The target in this talk was an RNA-binding protein, and the stretch shown may have been only one domain of it. Its sequence was: MATLTLPLKSEYFEAIKQGEKREEFRLVTPYWRKRLEGRCYDSIELTCGYPKRDDLSRRLKRPWKGYRITTLTHPHFGDEPVQVYAINVEQ

The site drew on several parts of the fold. Strands supplied the target's Pro7, Leu8, Phe25, Leu27 and Leu72, with the charged Glu24 and Arg26 among them. Loops added Lys9, Lys21, Val28, Thr29, Gly49, Tyr50, His74, His76, Phe77 and Glu80, and helical segments added Tyr12, Tyr31 and Trp32. It was a greasy, aromatic-rich surface with charges and open backbone groups around it. Every structure and every outcome described here was computed; nothing was measured at the bench.

The binder was a minibinder of 86 residues, and it started as: DKNIMKYEINLKKYKKGYKITVTLPDGEVVEANPGDYSEDEPPIITTLIVEFNIKKKEYKISKKYAKLNKDEIEKIIAAIEFALSV

Here is the predicted structure of the unmutated complex.
Amino acid sequence: MATLTLPLKSEYFEAIKQGEKREEFRLVTPYWRKRLEGRCYDSIELTCGYPKRDDLSRRLKRPWKGYRITTLTHPHFGDEPVQVYAINVEQ
Amino acid sequence: DKNIMKYEINLKKYKKGYKITVTLPDGEVVEANPGDYSEDEPPIITTLIVEFNIKKKEYKISKKYAKLNKDEIEKIIAAIEFALSV
């Protein structure tokens, strides 16, 4: 049984918890490629920031539903489209 | 170069753990604190620039601060990846 742990900004954690955000986006980089491509997970654990180990109120465990690769533009990445992983975070 | 993103990193190294602040190119400031830390004593503070080449997918850390160990580098990269979440 393998679980991906995904730290999230607090507003994104809350939006996912409320069902308002269905995908989390992370830039295609060697860091995320290593964690996503060719890996088998059973579940994903979403965290609100970096909670202490015993803070269950800031943790949400969901089934692993995979990811897709897409393109988007965002000010964080400059003014051109970039590739991102779109990680499925739905219940 | 439009393919180079520059991140300003403030690394606070405590006796236990780190506090890392990332300033993104658009000016947004994100606090990313991977792992536990303790503020019992004043931290050792390092400020550095990390460059990321979007096409090559490569990070470059300023030679001026090349005294970082492997764990510190991994924490800095993790902090940038967290700060870039959308």

In the starting model, the binder's last helix and the tail after it did much of the work. Phe82 lay across the target's Pro7, Leu8, Lys9, Gly49 and Tyr50, while Glu81 hydrogen-bonded to the target's Thr29 and Trp32. On the binder's strands, Glu28 formed a salt bridge with the target's Lys9, and Leu24 rested on His76. Each variant below was built on the running best and compared with it.

The opening variant carried p.Tyr7Leu, in the binder's first strand. Tyr7 had no steady contact with the target, so this swapped a large aromatic side chain for a smaller aliphatic one away from the interface. The p.Tyr7Leu binding outlook was likely positive, and the mutation was carried forward. Leu7 did not touch the target either, but contacts shifted elsewhere. The binder's Asp26 gained a hydrogen bond to the target's His76, Lys55 a salt bridge with Glu80, and Lys57 packing against Thr29. Ser85 lost its hydrogen bond to Glu24, and Val86 its packing on Phe25. Any benefit was presumably indirect, and the contacts don't say how it arose.

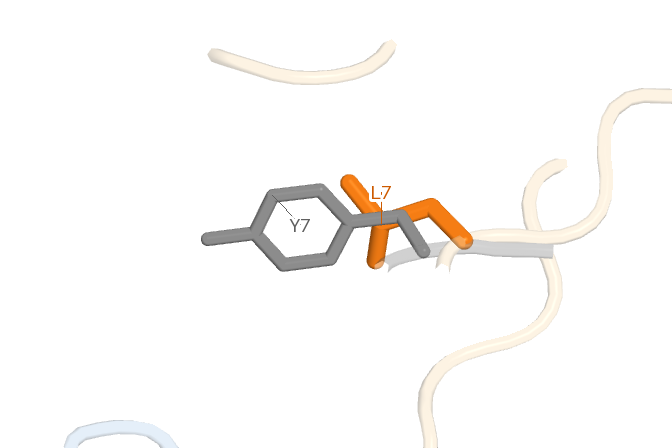
Close-up of p.Tyr7Leu, old side chain in gray and new one in orange, with no target residue (these would be blue) close enough to be drawn. These views use one predicted model apiece and draw its polar contacts as dashes; some don't hold up in repeat predictions, and the text doesn't count them.

With Leu7 in place, the following variant added p.Pro34Phe. Position 34 sat in the binder's third strand, where the proline rested against the target's Tyr50. After p.Pro34Phe, the binder was predicted to show a gain in affinity over the running best, so this mutation was carried forward too. Phe34 met the same target residue, Tyr50, and no other contact changed. The likely reason is that a larger, aromatic side chain offers more surface to an aromatic partner than proline's small ring does.

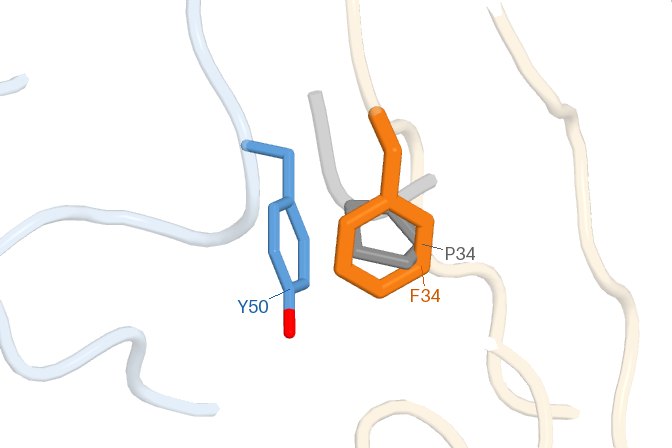
Close-up of p.Pro34Phe beside the target's Tyr50.

Two residues earlier on the same strand, Ala32 also lay against the target's Tyr50. The mutation p.Ala32Leu put a much bulkier hydrophobic side chain there. On the target, p.Ala32Leu was a probable impairment, and the running best kept its alanine. Leu32 still packed against Tyr50, and the binder's Phe82 picked up Gly49, but Glu81 lost its packing on the target's Trp32. One inference is that the extra bulk crowded a snug spot and disturbed its neighbors.

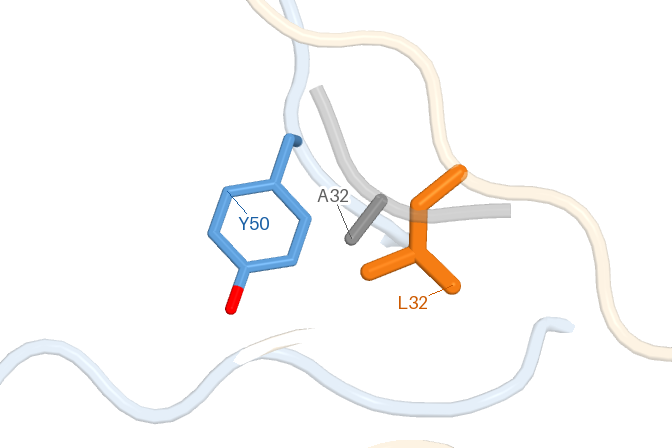
Close-up of p.Ala32Leu beside the target's Tyr50.

The mutation p.Glu58Lys reversed a charge on the binder's fifth strand. Glu58 had no steady contact with the target. Think of p.Glu58Lys as a neutral edit for predicted binding; the running best did not change. Lys58 made no steady contact either. Even a full charge reversal seems to matter little at a position this detached from the target.

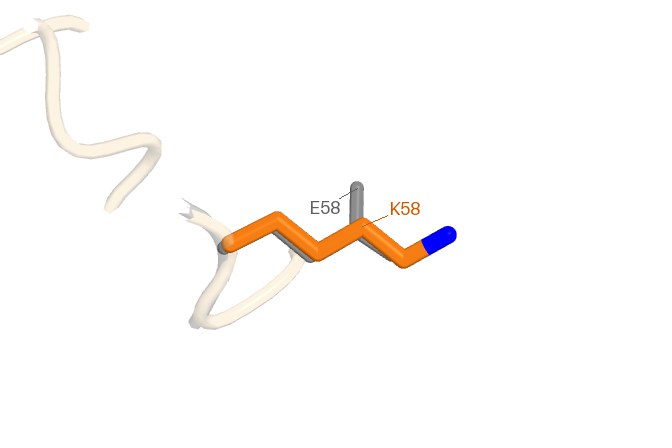
Close-up of p.Glu58Lys, with no target residue close enough to be drawn.

Back on the third strand, Asn33 only grazed the target's Tyr50. The mutation p.Asn33Gln kept the amide and lengthened the side chain by one carbon. I'd call p.Asn33Gln neutral for binding the target, as far as the prediction goes, and the running best stood. Gln33 touched Tyr50 just as lightly, so the added reach apparently found nothing new to hold.

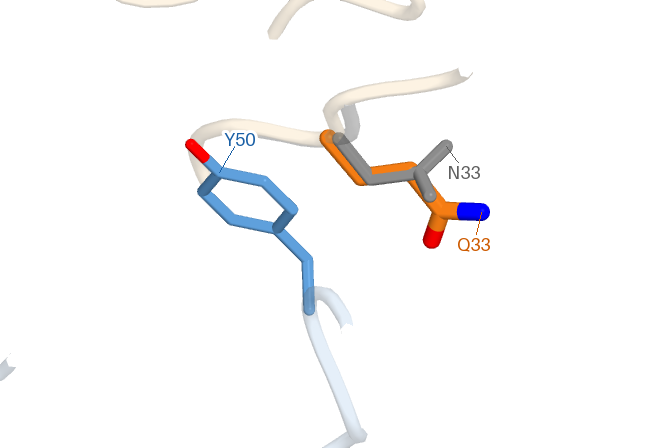
Close-up of p.Asn33Gln near the target's Tyr50.

Position 32 came up again, this time as p.Ala32Ile. As before, the alanine being replaced sat against the target's Tyr50, and isoleucine brought bulk similar to leucine's in a different, branched shape. The p.Ala32Ile variant's engagement with the target was predicted to fade, and alanine stayed in the running best. The contact changes matched those of the leucine variant: Tyr50 was kept, Phe82 gained Gly49, and Glu81 lost its packing on Trp32. Since both large side chains fared worse, size looks like the more probable problem than the shape of either one.

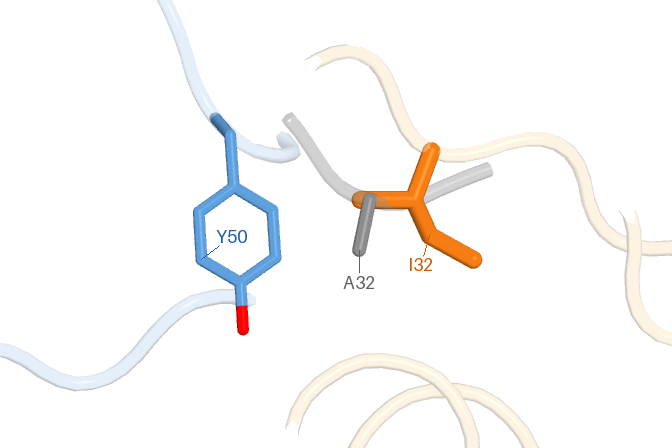
Close-up of p.Ala32Ile beside the target's Tyr50.

The variant after that moved to the last helix with p.Ala83Val. Ala83 was held to the target by its backbone, which hydrogen-bonded to Lys9; valine added two methyl groups to the side chain. The p.Ala83Val binding outlook was strongly negative, a large predicted drop, and the mutation was not kept. Yet the model still showed the backbone hydrogen bond to Lys9, with no other contact altered. The contacts therefore don't explain the result. A tentative reading is that there was little room for a bulkier side chain here.

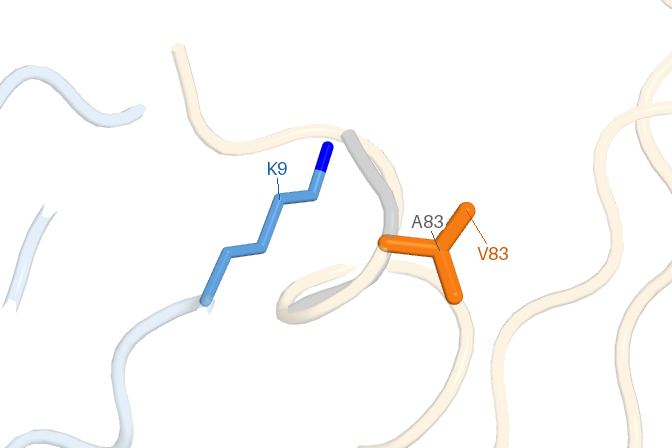
Close-up of p.Ala83Val beside the target's Lys9.

At the very end of the chain, Val86 paired backbone to backbone with the target's Phe25, and its side chain nestled against Leu72, His74 and Phe77. The mutation p.Val86Ile added one carbon to that side chain. After p.Val86Ile, the binder was predicted to show parity in affinity with the running best, which stayed as it was. Ile86 reproduced every one of those contacts. The two side chains are so alike in character that the pocket probably treated them as equivalent.

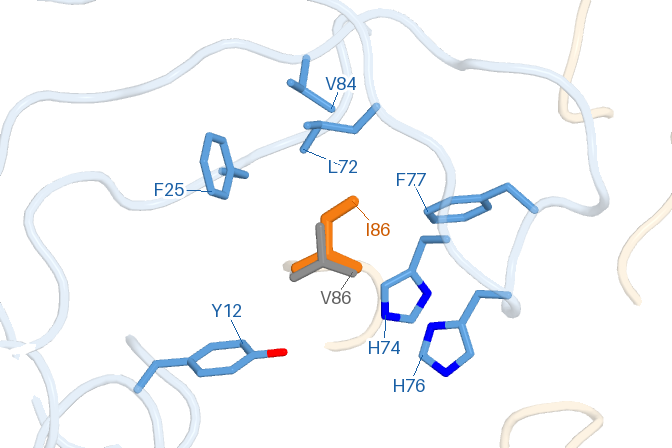
Close-up of p.Val86Ile among the target's Tyr12, Phe25, Leu72, His74, His76, Phe77 and Val84.

Lys57, on the binder's fifth strand, did two things: its side chain hydrogen-bonded to the backbone of the target's Val28, and it packed against Thr29. The mutation p.Lys57Ile removed the charge and the hydrogen-bonding group together. On the target, p.Lys57Ile was a probable wash, and lysine remained in the running best. Ile57 gave up the hydrogen bond to Val28 but still packed on Thr29. Perhaps its greasier surface made up for the lost polar contact.

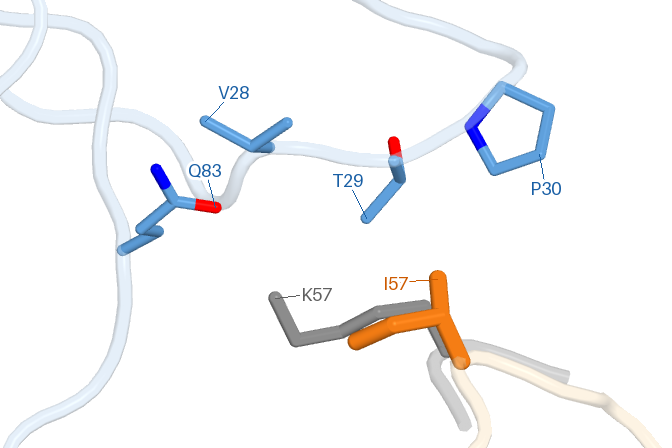
Close-up of p.Lys57Ile near the target's Val28, Thr29, Pro30 and Gln83.

In a nearby loop, Ile54 rested on the target's Phe77. The mutation p.Ile54Val trimmed it by one carbon. Think of p.Ile54Val as a neutral edit in the prediction, with nothing carried forward. Val54 still packed against Phe77, so a slightly smaller aliphatic side chain seems to have been enough to cover that aromatic ring.

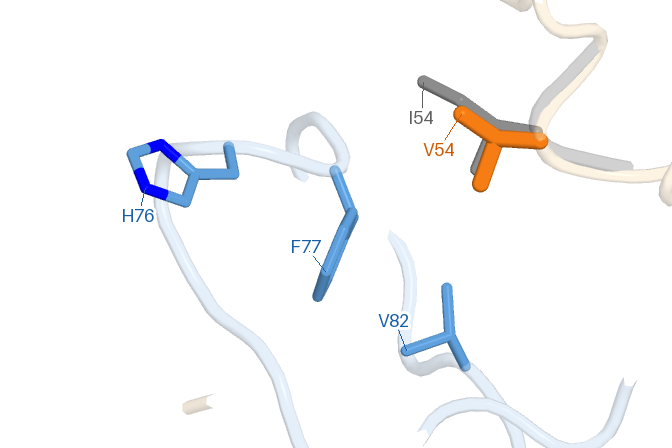
Close-up of p.Ile54Val near the target's His76, Phe77 and Val82.

The mutation p.Val29Ile enlarged a hydrophobic side chain on the third strand. Val29 had no steady contact with the target, although its neighbor Glu28 formed the salt bridge with Lys9. I'd call p.Val29Ile neutral for predicted binding, and the running best was unchanged. Ile29 did not reach the target either. A small, conservative change away from the contact surface would be expected to do little.

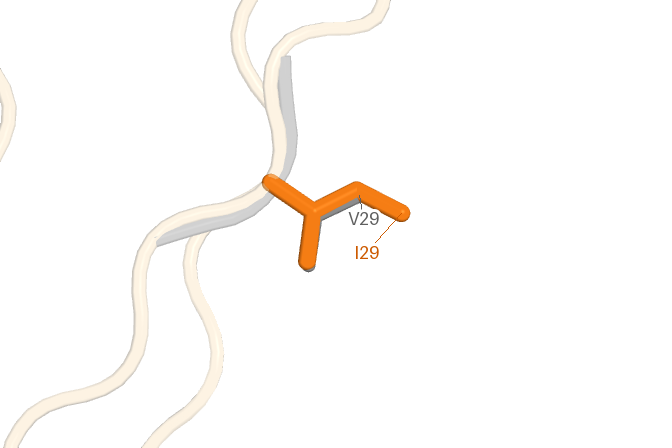
Close-up of p.Val29Ile, with no target residue close enough to be drawn.

Tyr37, in a loop of the binder, just brushed the target's Lys52. The mutation p.Tyr37Ile replaced that aromatic, hydroxyl-bearing side chain with a smaller aliphatic one. The p.Tyr37Ile variant's engagement with the target was predicted to remain steady, and the running best held. Ile37 lost even the faint touch on Lys52, which suggests that the touch had contributed little.

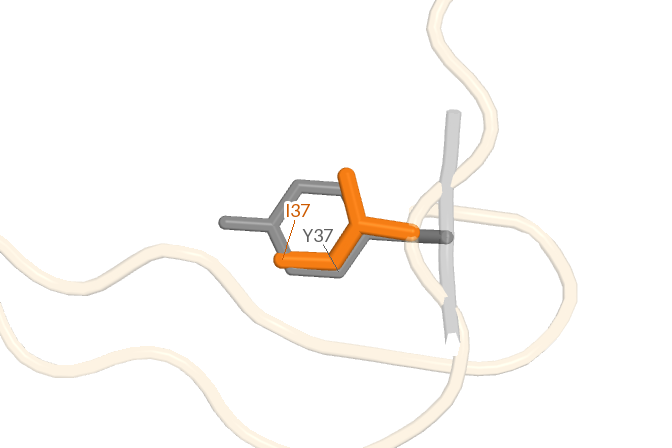
Close-up of p.Tyr37Ile, with no target residue close enough to be drawn.

Another loop position, Lys16, had no steady contact with the target. The mutation p.Lys16Asn took away its positive charge and shortened the side chain. The p.Lys16Asn binding outlook was likely neutral, so lysine was retained. Asn16 was equally remote from the target, and the charge was probably too far from the interface to count.

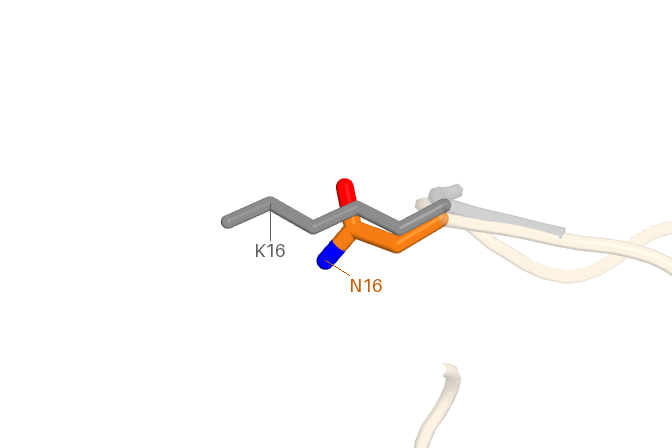
Close-up of p.Lys16Asn, with no target residue close enough to be drawn.

Position 33 returned with a different kind of change. The mutation p.Asn33Val replaced the polar amide, with its light touch on the target's Tyr50, by a compact hydrophobic side chain. After p.Asn33Val, the binder was predicted to show parity in affinity with the running best, and asparagine stayed. Val33 grazed Tyr50 no more firmly. With glutamine and valine both neutral, this edge position appears indifferent to length and polarity alike.

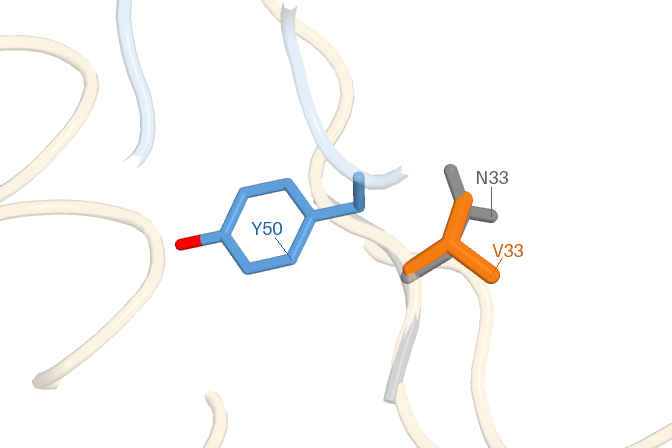
Close-up of p.Asn33Val near the target's Tyr50.

Ser85 sat just past the last helix. Its backbone hydrogen-bonded to the target's Lys9, and its small side chain rested against Arg26. The mutation p.Ser85Asn introduced a larger amide. On the target, p.Ser85Asn was a probable impairment, and serine was kept. On paper, Asn85 had gained: it kept the backbone hydrogen bond, and its side chain added hydrogen bonds to Glu24 and to the backbone of Lys9, plus packing on Lys9 and Tyr12. Its packing on Arg26 was gone, though. Elsewhere, Phe82 gained Gly49 and the backbone of Val86 a hydrogen bond to Tyr12, while Leu24 lost His76 and Leu84 lost Leu27. Possibly the larger side chain cost more in displaced hydrophobic packing than its new polar contacts returned.

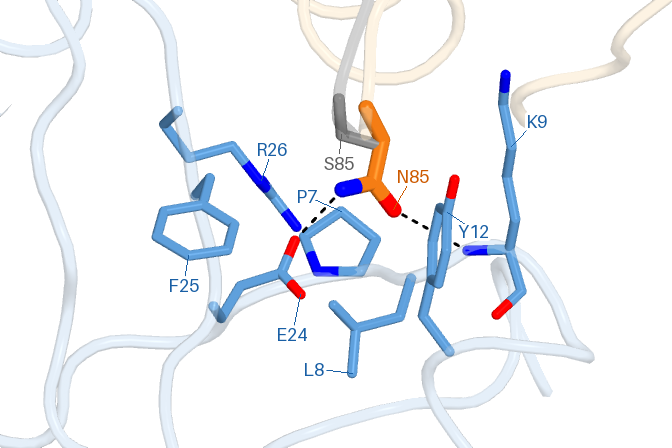
Close-up of p.Ser85Asn among the target's Pro7, Leu8, Lys9, Tyr12, Glu24, Phe25 and Arg26.

One helical turn before Phe82, Ala78 packed against the target's Tyr31. The mutation p.Ala78Val gave it a somewhat larger hydrophobic side chain. Think of p.Ala78Val as a neutral edit for predicted binding; the running best was left alone. Val78 made the same contact with Tyr31. There was seemingly room for the extra methyl groups, but no advantage from them.

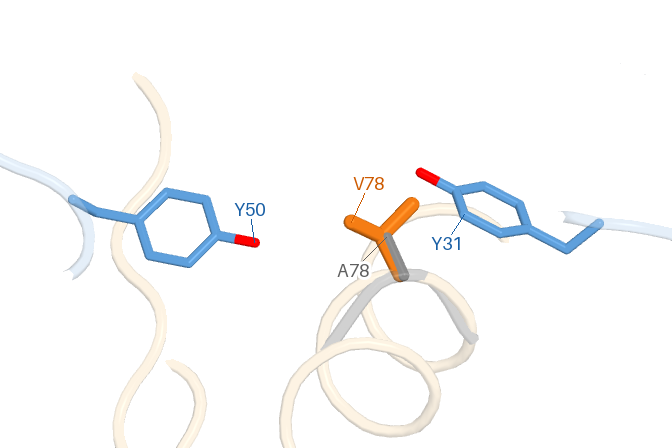
Close-up of p.Ala78Val near the target's Tyr31 and Tyr50.

Also on that helix, Glu81 hydrogen-bonded to the target's Thr29 and Trp32 and packed against Thr29, Tyr31 and Trp32. The mutation p.Glu81Trp exchanged an acidic side chain for the largest aromatic one. I'd call p.Glu81Trp a clear loser for binding the target, by a wide predicted margin, and glutamate stayed. Trp81 kept all three packing partners and added Leu27, and the binder's Phe52 gained Phe77, but both hydrogen bonds vanished. The likeliest reason is that extra aromatic packing could not replace those polar contacts.

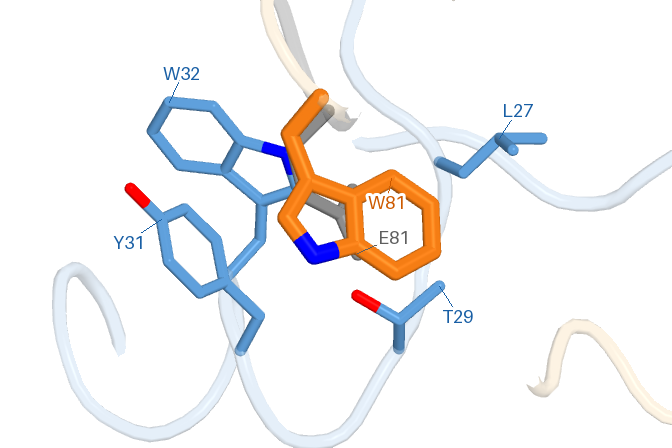
Close-up of p.Glu81Trp among the target's Leu27, Thr29, Tyr31 and Trp32.

Beside it, Phe82 lay against the target's Pro7, Leu8, Lys9 and Tyr50. The mutation p.Phe82Ile kept the side chain hydrophobic but removed the aromatic ring. The p.Phe82Ile variant's engagement with the target was predicted to fade badly, and phenylalanine was kept. Ile82 still packed against Pro7 and Tyr50 but no longer against Leu8 or Lys9. The smaller side chain probably covered too little of this patch.

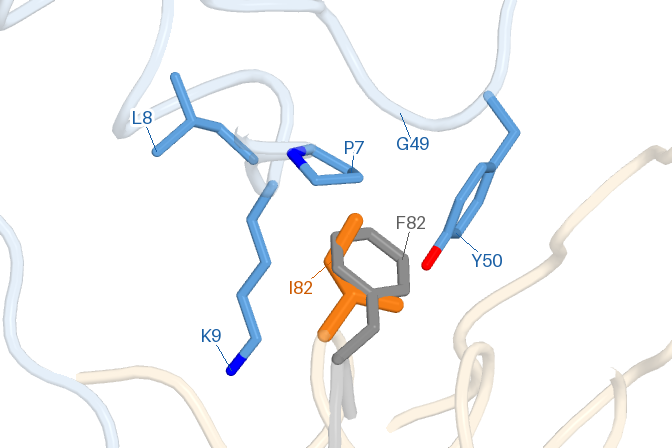
Close-up of p.Phe82Ile among the target's Pro7, Leu8, Lys9, Gly49 and Tyr50.

That was the last variant. The best design overall was the one carrying p.Tyr7Leu + p.Pro34Phe, predicted to be far better than the starting binder, with a confidently modelled interface. Its sequence was: DKNIMKLEINLKKYKKGYKITVTLPDGEVVEANFGDYSEDEPPIITTLIVEFNIKKKEYKISKKYAKLNKDEIEKIIAAIEFALSV

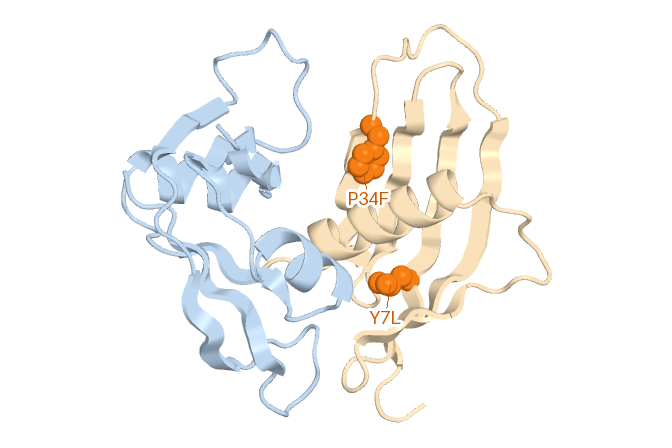
The whole final complex, target in pale blue and binder in pale orange, with the changed side chains, Leu7 and Phe34, as orange spheres.

So what did this target want from a binder? The predictions favored a last helix built around two residues. Position 82 called for a large aromatic side chain to cover the target's Pro7, Leu8, Lys9 and Tyr50; isoleucine fell well short. Position 81 called for glutamate, hydrogen-bonded to Thr29 and Trp32, and tryptophan's added packing did not compensate.

Around them, small residues did best. Alanine was favored at 83 and 32, and serine at 85, each over the bulkier side chains tried there. The reason at 83 remained unclear, and at 85 new hydrogen bonds did not rescue the larger side chain. Yet small was not a rule for the whole surface: against the same Tyr50 that Ala32 touched, position 34 favored phenylalanine over proline.

Other contact positions were more forgiving. Valine or isoleucine served equally at 86 and 54, as did alanine or valine at 78, and position 57 accepted lysine or isoleucine. Positions 16, 29, 33, 37 and 58, with little or no contact, showed no preference among the changes tried. Position 7 was the caution: leucine was favored over tyrosine without touching the target, so distance alone did not make a residue irrelevant.

What the predictions advised against was adding bulk at the snug positions, giving up the hydrogen bonds of Glu81, or judging a mutation by its number of new contacts.